# Shaping a minibinder against a pyridoxamine 5'-phosphate oxidase domain protein

The target was a pyridoxamine 5'-phosphate oxidase N-terminal domain-containing protein from Weissella.

Target sequence: MTKLTEYVAAAQHMMVLGTAVDEQPSVRVVGFAQDAKAENIFYVVSAPKTPKLAQIQHNKQVAFVTFPGPGGKRISTNQARASVSSKTWPEIAPLFADSEGFKQGHPHPEDEVIIEIQAASLLLDSFVEPAEVISY

Starting 82-residue minibinder: GPRPKEEVLEKSEWFVKVGMLAIIKLQGDDAKMVGLYVDPYAFMRRLADGEDVDRLRREFVETLRKYLSDEQIEEILEEVEQ

A model of the two together, with the target as the first chain:
């Protein structure tokens, strides 16, 4: 298991996602899953017509920090871009299969919009080992 | 003083489990901003710095009382014991 794989698992599918419009930042807690092949691609499922979706369509630049795992393990980035994904729900559904929080928050995910986040860099940080930056 | 890394990893698990269950209970409202306040990160950093575990657990539970009912907190704590 790579360090990134460990930190993604430690996040338990939860992150704080930051968006901005006209220099006004906004944050919220969202569920996420990492792409099966591209380690710097992440998916967030969103109800249509939410503020975050409108904000992303206006400004693709996003930031996130994951829910902390044991030892304070976190992934963060301020170098990421979000867009509406060309992926369909059946294509990404397996990535969320082990998330009970996702199932409770998204009873009808097939009716929602898939946001794709591509990170140019990821910071892996904790209280128990040296930090690492991965560039893409 | 700072805790040994293995002890930090072990004792962090309680905070992680409680925090995640708290966030899940908040999802049904406009809890997305409130979820920032039940995040255990600052408590785990203080744990790593050597602060008393039992006191930190009590303080985290008191933070949860601002957002969750006593019944919800009891459910979380019972689930963590399973």
């Amino acid at each position: 298991m790579t360090k990134l794989t460990e930190y993604v698992a430690a996040a338990q599918h939860m992150m704080v996602l930051g968006t901005a419009v006209d220099e006004q930042p906004s944050v919220r807690v969202v569920g996420f899953a990492q792409d099966a092949k591209a380690e710097n691609i992440f998916y967030v499922v969103s109800a249509p017509k939410t503020p975050k979706l409108a904000q992303i369509q206006h400004n693709k630049q996003v930031a996130f920090v994951t829910f902390p795992g044991p030892g304070g393990k976190r992934i963060s980035t301020n170098q990421a871009r979000a867009s509406v994904s060309s992926k369909t729900w059946p294509e990404i559904a397996p990535l969320f299969a082990d998330s009970e929080g996702f199932k409770q928050g998204h009873p009808h995910p097939e009716d929602e919009v898939i946001i794709e986040i591509q990170a140019a860099s990821l910071l892996l940080d904790s209280f128990v080992e040296p930090a690492e930056v991965i560039s893409y | 003083g700072p805790r040994p890394k293995e002890e930090v990893l072990e004792k962090s698990e309680w905070f992680v489990k409680v925090g995640m269950l708290a966030i899940i209970k908040l999802q049904g409202d406009d809890a997305k901003m409130v979820g920032l306040y039940v995040d255990p990160y600052a408590f785990m950093r203080r744990l790593a710095d050597g602060e008393d575990v039992d006191r930190l657990r009590r303080e985290f539970v008191e933070t949860l009382r601002k957002y969750l009912s006593d019944e919800q907190i009891e459910e979380i704590l019972e689930e963590v014991e399973q």

The target's site combined a loop running from Phe67 through Pro68 and Pro70 to Lys73, strands bearing Met14, Val16, Val27 and Arg74, and another loop presenting Phe127 and Val128. The binder met this largely nonpolar surface with two helices. All structures and binding effects here are computed and would need checking by experiment.

Each candidate changed binder residues in the current lead, initially the starting design.

## 1. Positions 12 and 16

Tyrosine in place of Ser12 and leucine in place of Val16 greatly reduced predicted binding. Ser12 had hydrogen-bonded to the target's Gly71 backbone, while Val16 had rested on target Gly69 and Pro70. No reliable pose emerged, so crowding of this loop was only a possible cause.

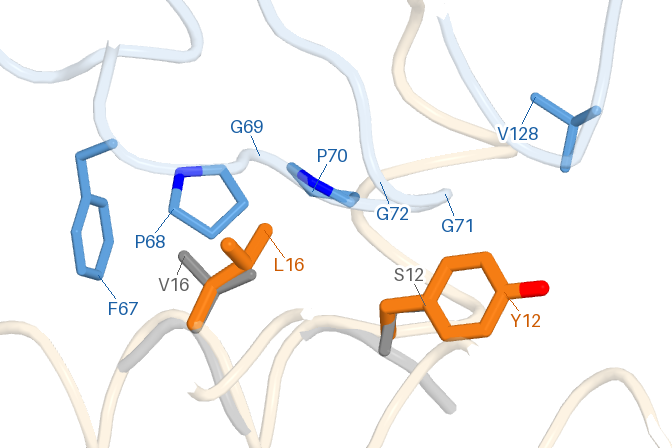
Tyrosine 12 and leucine 16 overlaid on the earlier pose near target Pro70 and Gly71, with old side chains gray, new ones orange and target residues blue. In every panel, a dashed line is a polar contact in that particular model; only those that persist from model to model count as bonds in the text.

## 2. Positions 12, 27, 36 and 41

This candidate put asparagine in place of Ser12, phenylalanine in place of both Gln27 and Leu36, and leucine in place of Tyr41. Predicted binding was sharply reduced, and the binder's placement became uncertain. Its Tyr41 had spanned target Pro68, Gly72, Arg74 and Phe127, a surface that may suit a flat ring.

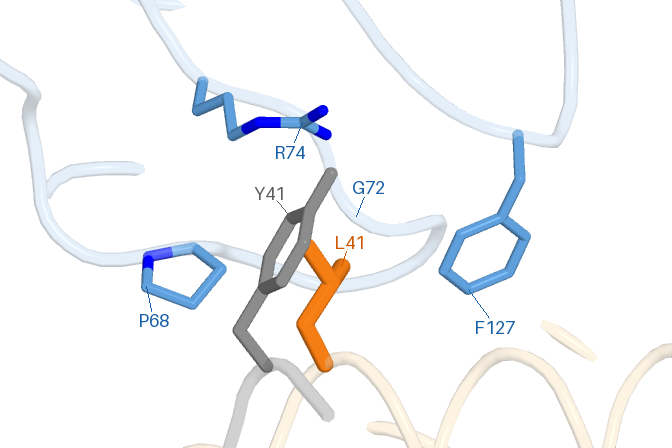
Leucine in place of Tyr41, near target Arg74 and Phe127.

## 3. Positions 8, 20, 36 and 40

With alanine in place of Val8, serine of Met20, glutamate of Leu36 and leucine of Pro40, predicted binding was greatly reduced. No dependable complex was modelled. The first three changes plausibly withdrew nonpolar cover from the target's Val128, Met14, Phe67 and Val16.

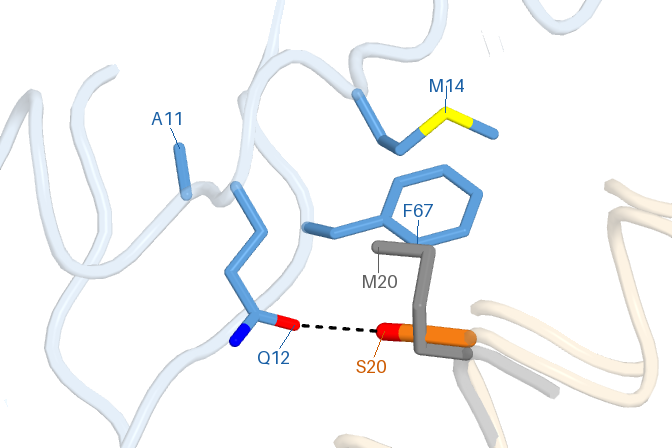
Serine in place of Met20, near target Met14 and Phe67.

## 4. Positions 9 and 16

Methionine in place of Leu9 and isoleucine in place of Val16 reduced predicted binding severely. Both original residues had touched target Pro70. Keeping them hydrophobic was not enough, though without a trustworthy pose the reason stayed open.

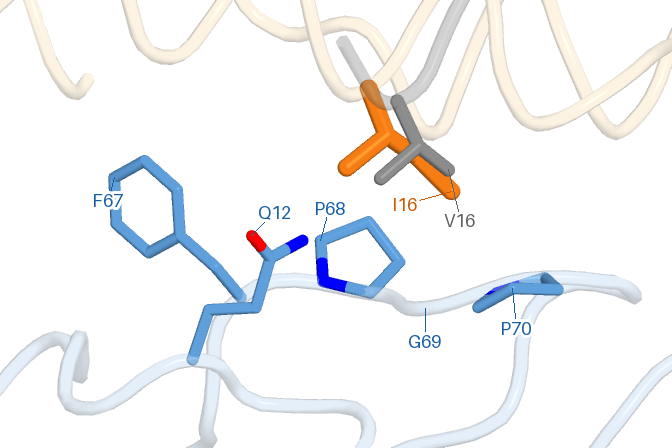
Isoleucine in place of binder Val16, near target Gly69 and Pro70.

## 5. Positions 20, 36, 44 and 45

Phenylalanine went in place of Met20, leucine in place of Met44, and valine in place of both Leu36 and Arg45. Predicted binding was greatly reduced, with no convincing pose. The shorter valines may have fallen short of target Val16 and Phe127, or unsettled the second helix, since valine is a poor helix former.

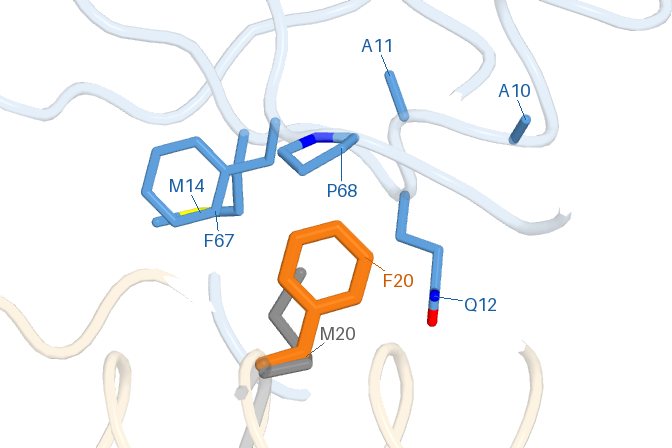
Phenylalanine in place of Met20, near target Gln12, Met14 and Phe67.

## 6. Positions 13, 20, 23 and 45

Phenylalanine in place of Glu13, valine in place of Ile23, and lysine in place of both Met20 and Arg45 left predicted binding much reduced. Lys20 lacked methionine's contact with target Phe67 and brought a charge beside target Met14, probably a poor match. The binder's Asp39 also lost its salt bridge to target Arg74.

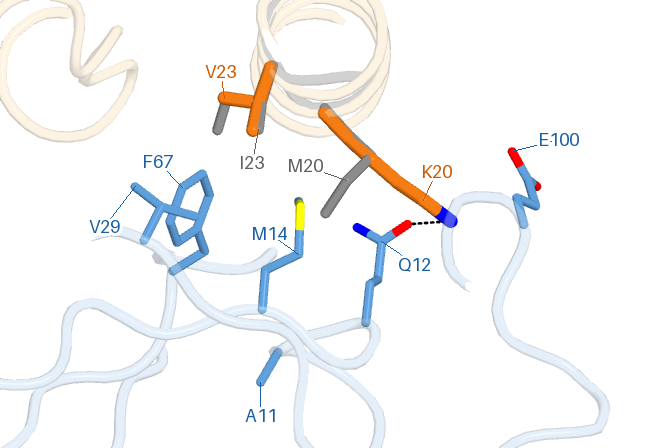
Lysine in place of Met20 and valine in place of Ile23, near target Met14 and Phe67.

## 7. Positions 16, 19, 32 and 40

With leucine in place of Val16, phenylalanine of Gly19, tryptophan of Lys32 and valine of Pro40, predicted binding was reduced. Binder Phe19 reached target Phe67 and Pro68, and Leu16 kept its loop contacts, but Val40 lost Phe67 and Trp32 found no lasting partner. The first helix also gave up contacts at positions 9, 13 and 20, perhaps to accommodate the added bulk.

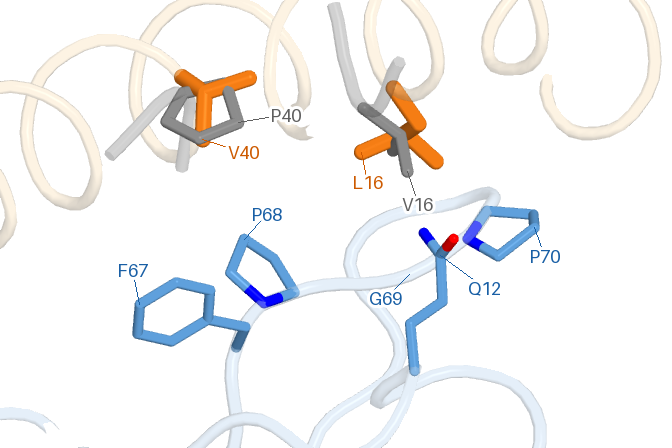
Leucine in place of binder Val16 and valine in place of Pro40, near target Phe67 through Pro70.

## 8. Positions 5, 32, 44 and 45

Here tyrosine stood in place of Lys5, asparagine in place of Lys32, and isoleucine in place of both Met44 and Arg45. Predicted binding was sharply reduced, and the binder could not be placed reliably. Its flexible side chains at 5, 44 and 45 had lain against target Val128, Pro68 and Phe127, where stiffer replacements may have fitted poorly.

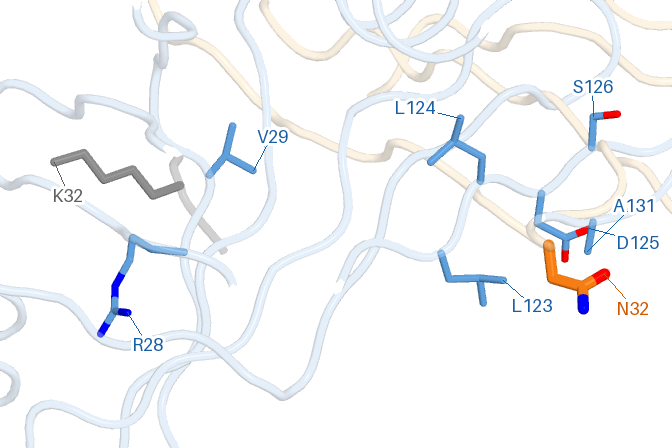
Asparagine in place of Lys32, overlaid on the earlier pose near target Arg28 and Val29.

## 9. Positions 27, 40, 45 and 48

Histidine in place of Gln27, tryptophan of Pro40, tyrosine of Arg45 and leucine of Ala48 greatly reduced predicted binding. Although His27 reached target Gln104 and Gly105, Trp40 missed target Phe67, and binder Met33 and Leu36 left target Val27 and Val16. The larger side chains may have altered how the second helix sat.

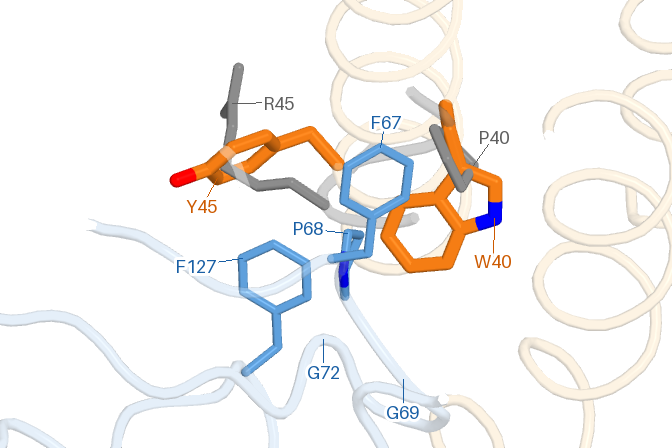
Tryptophan in place of Pro40 and tyrosine in place of Arg45, near target Pro68 and Phe127.

## 10. Positions 8 and 24

Given alanine in place of Val8 and proline in place of Ile24, predicted binding was reduced. Ala8 only grazed target Val128, position 24 lost target Gly101, and the binder shifted. Either the shortened side chain or proline's tendency to disrupt helices could have contributed.

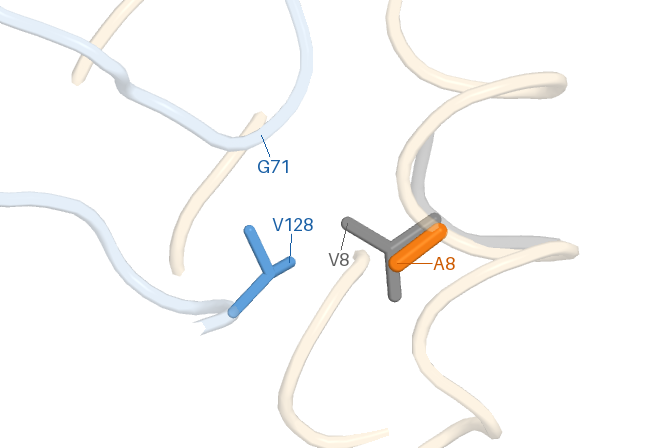
Alanine in place of Val8, near target Gly71 and Val128.

## 11. Positions 13 and 33

Proline in place of Glu13 and isoleucine in place of Met33 reduced predicted binding by a wide margin. Pro13 still met target Pro70 but may have strained its own helix. Ile33 lost target Val27, and binder Asp39 no longer paired with target Arg74.

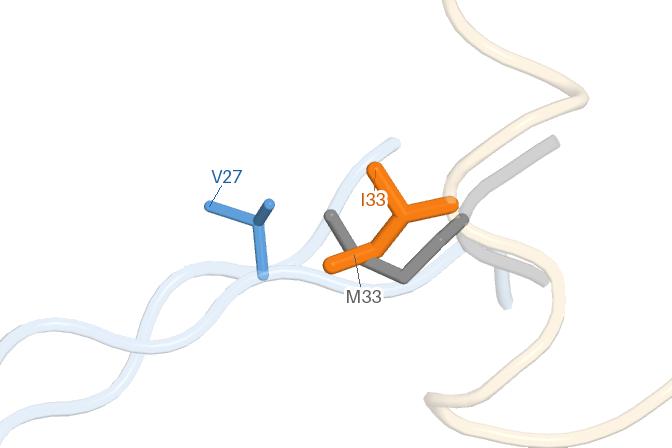
Isoleucine in place of Met33, near target Val27.

## 12. Positions 20 and 41

Tyrosine in place of Met20 and histidine in place of Tyr41 improved predicted binding, making this candidate the current lead. Tyr20 retained target Gln12, Met14 and Phe67. His41 kept the old ring's contacts and added a hydrogen bond to target Arg74, while binder Ile23 and Ile24 gained target Met14.

Rings with polar groups seemed to suit these mixed surfaces, although neither change was tested alone. Position 41 had also hydrogen-bonded to Arg74 in candidates 6 and 11, so that bond guaranteed nothing.

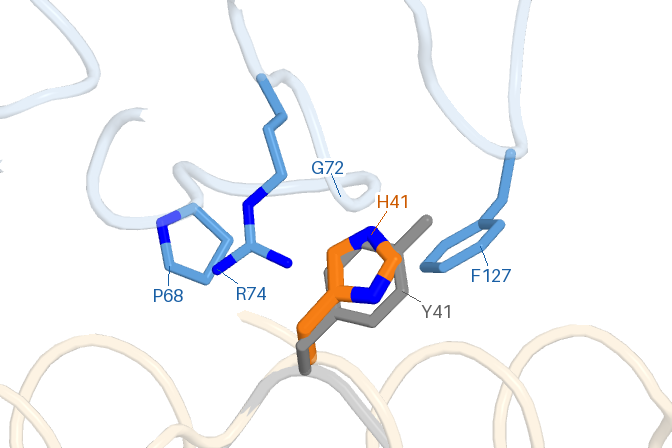
Histidine in place of Tyr41, near target Pro68, Arg74 and Phe127.

## 13. Positions 33 and 37

With alanine in place of Met33 and valine in place of Tyr37, predicted binding was improved, and both changes were carried forward. Tyr37 had lacked a consistent partner, whereas Val37 met target Val16 and Phe67. Position 33 moved from target Val27 to Val29, and binder Asp30 and Val34 joined the interface.

The smaller side chains may have let the helix settle against the target's strands. The gain came despite losing the salt bridge from binder Asp39 to target Arg74.

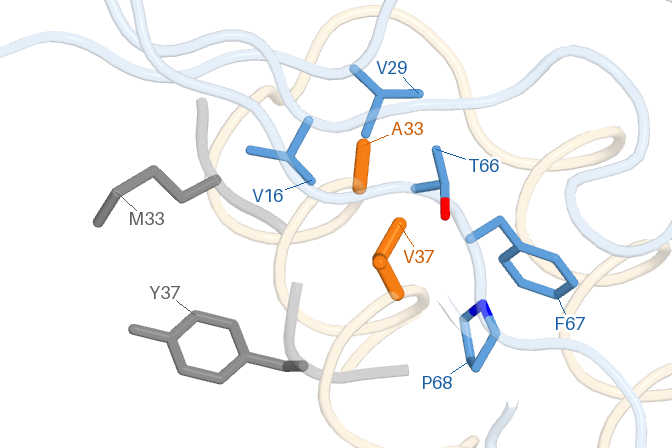
Valine in place of Tyr37 and alanine in place of Met33, near target Val16, Val29 and Phe67, with the old binder overlaid on the new pose.

## 14. Positions 9, 38, 40 and 44

This candidate put glutamate in place of Leu9, alanine in place of Val38, and leucine in place of both Pro40 and Met44. Predicted binding was improved, and it became the current lead. Glu9 kept target Pro70 and formed a salt bridge with target Lys73, while binder Lys5 paired with target Glu129. Leu40 covered target Phe67 and Pro68, which proline had by then left. Leu44 lay against target Pro68 and Phe127, and Ala38 stayed off the interface.

Both leucines had appeared in poor candidates (3 and 5), a reminder that a group's result cannot be assigned to each member.

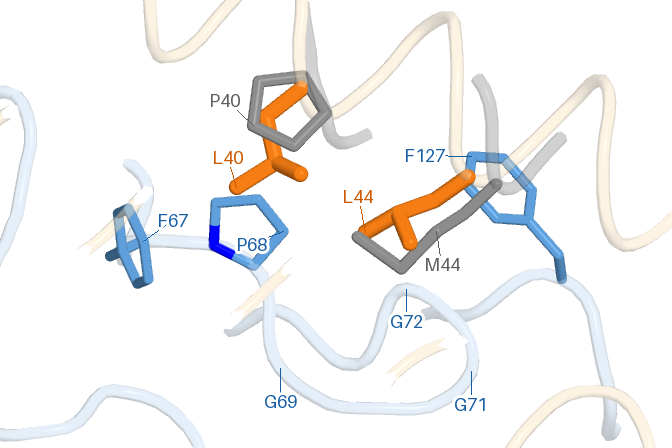
Leucine in place of both Pro40 and Met44, near target Phe67, Pro68 and Phe127.

## 15. Positions 9 and 44

Aspartate in place of Glu9 and arginine in place of Leu44 greatly reduced predicted binding, leaving no credible pose. Aspartate may have been too short to span target Pro70 and Lys73, and arginine too long and charged for the space by target Pro68 and Phe127.

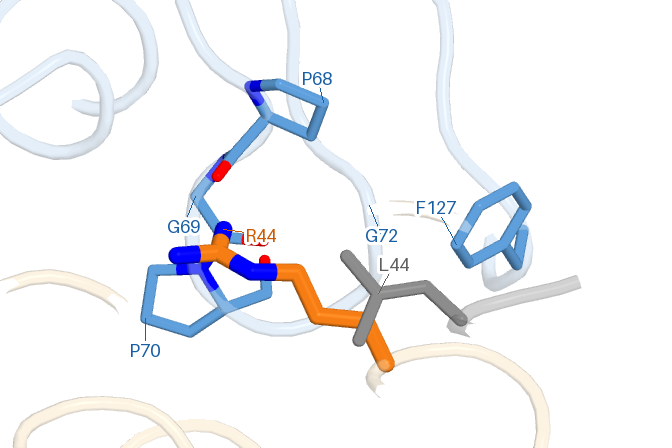
Arginine in place of Leu44, near target Pro68 and Phe127.

## 16. Positions 19, 33, 44 and 48

With alanine in place of Gly19, glutamine in place of both Ala33 and Leu44, and valine in place of Ala48, predicted binding was essentially unchanged, so the current lead stood. Gln44 hydrogen-bonded to the target's Gly69 and Gly72 backbone, Ala19 met target Phe67, and positions 33 and 48 kept their partners. Losses elsewhere, including binder Lys5's salt bridge, may have offset the gains.

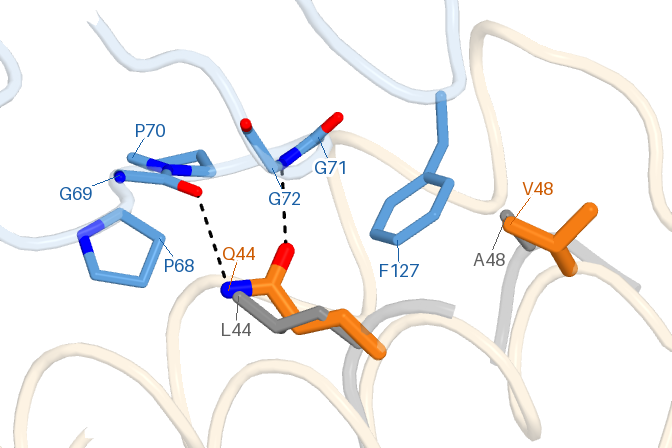
Glutamine in place of Leu44 and valine in place of Ala48, near target Gly69, Gly72 and Phe127.

## What the target wants from a binder

Candidate 14, which included the changes from 12 and 13, was the best overall, with predicted binding greatly improved over the start.

Final sequence: GPRPKEEVEEKSEWFVKVGYLAIIKLQGDDAKAVGLVADLHAFLRRLADGEDVDRLRREFVETLRKYLSDEQIEEILEEVEQ

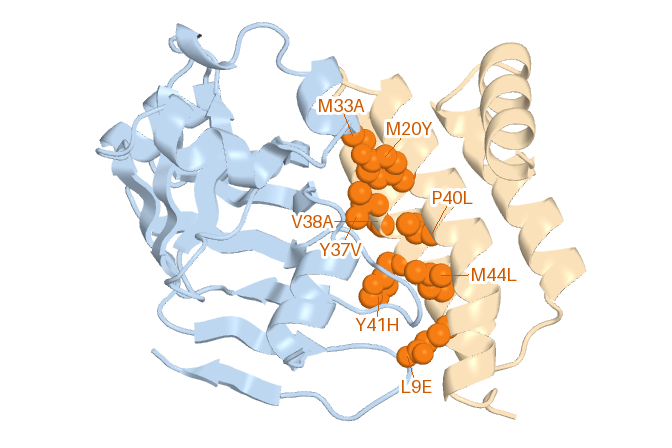
The final complex, with the target pale blue, the binder pale orange and side chains that differ from the start as orange spheres.

On the binder's first helix, the predictions favored compact Ser12 and Val16 against the target's Pro70 loop, and Val8 against target Val128. Binder Lys5 and Glu9 complemented the charges of target Glu129 and Lys73. Tyr20 covered target Met14 and Phe67 and, in the final model, hydrogen-bonded to the target's Gly101 backbone.

On the second helix, they favored small nonpolar residues at 33, 34 and 37 against the target's strand valines, leucines at 40 and 44 around target Pro68, and histidine at 41 beside target Arg74 and Phe127. Glutamine also appeared tolerable at 44.

The predictions disfavored candidates with larger residues at 12 or 16, new prolines in the first helix, serine or lysine at 20, or aspartate at 9 with arginine at 44. Because every candidate combined changes, these preferences remain inferences about individual positions.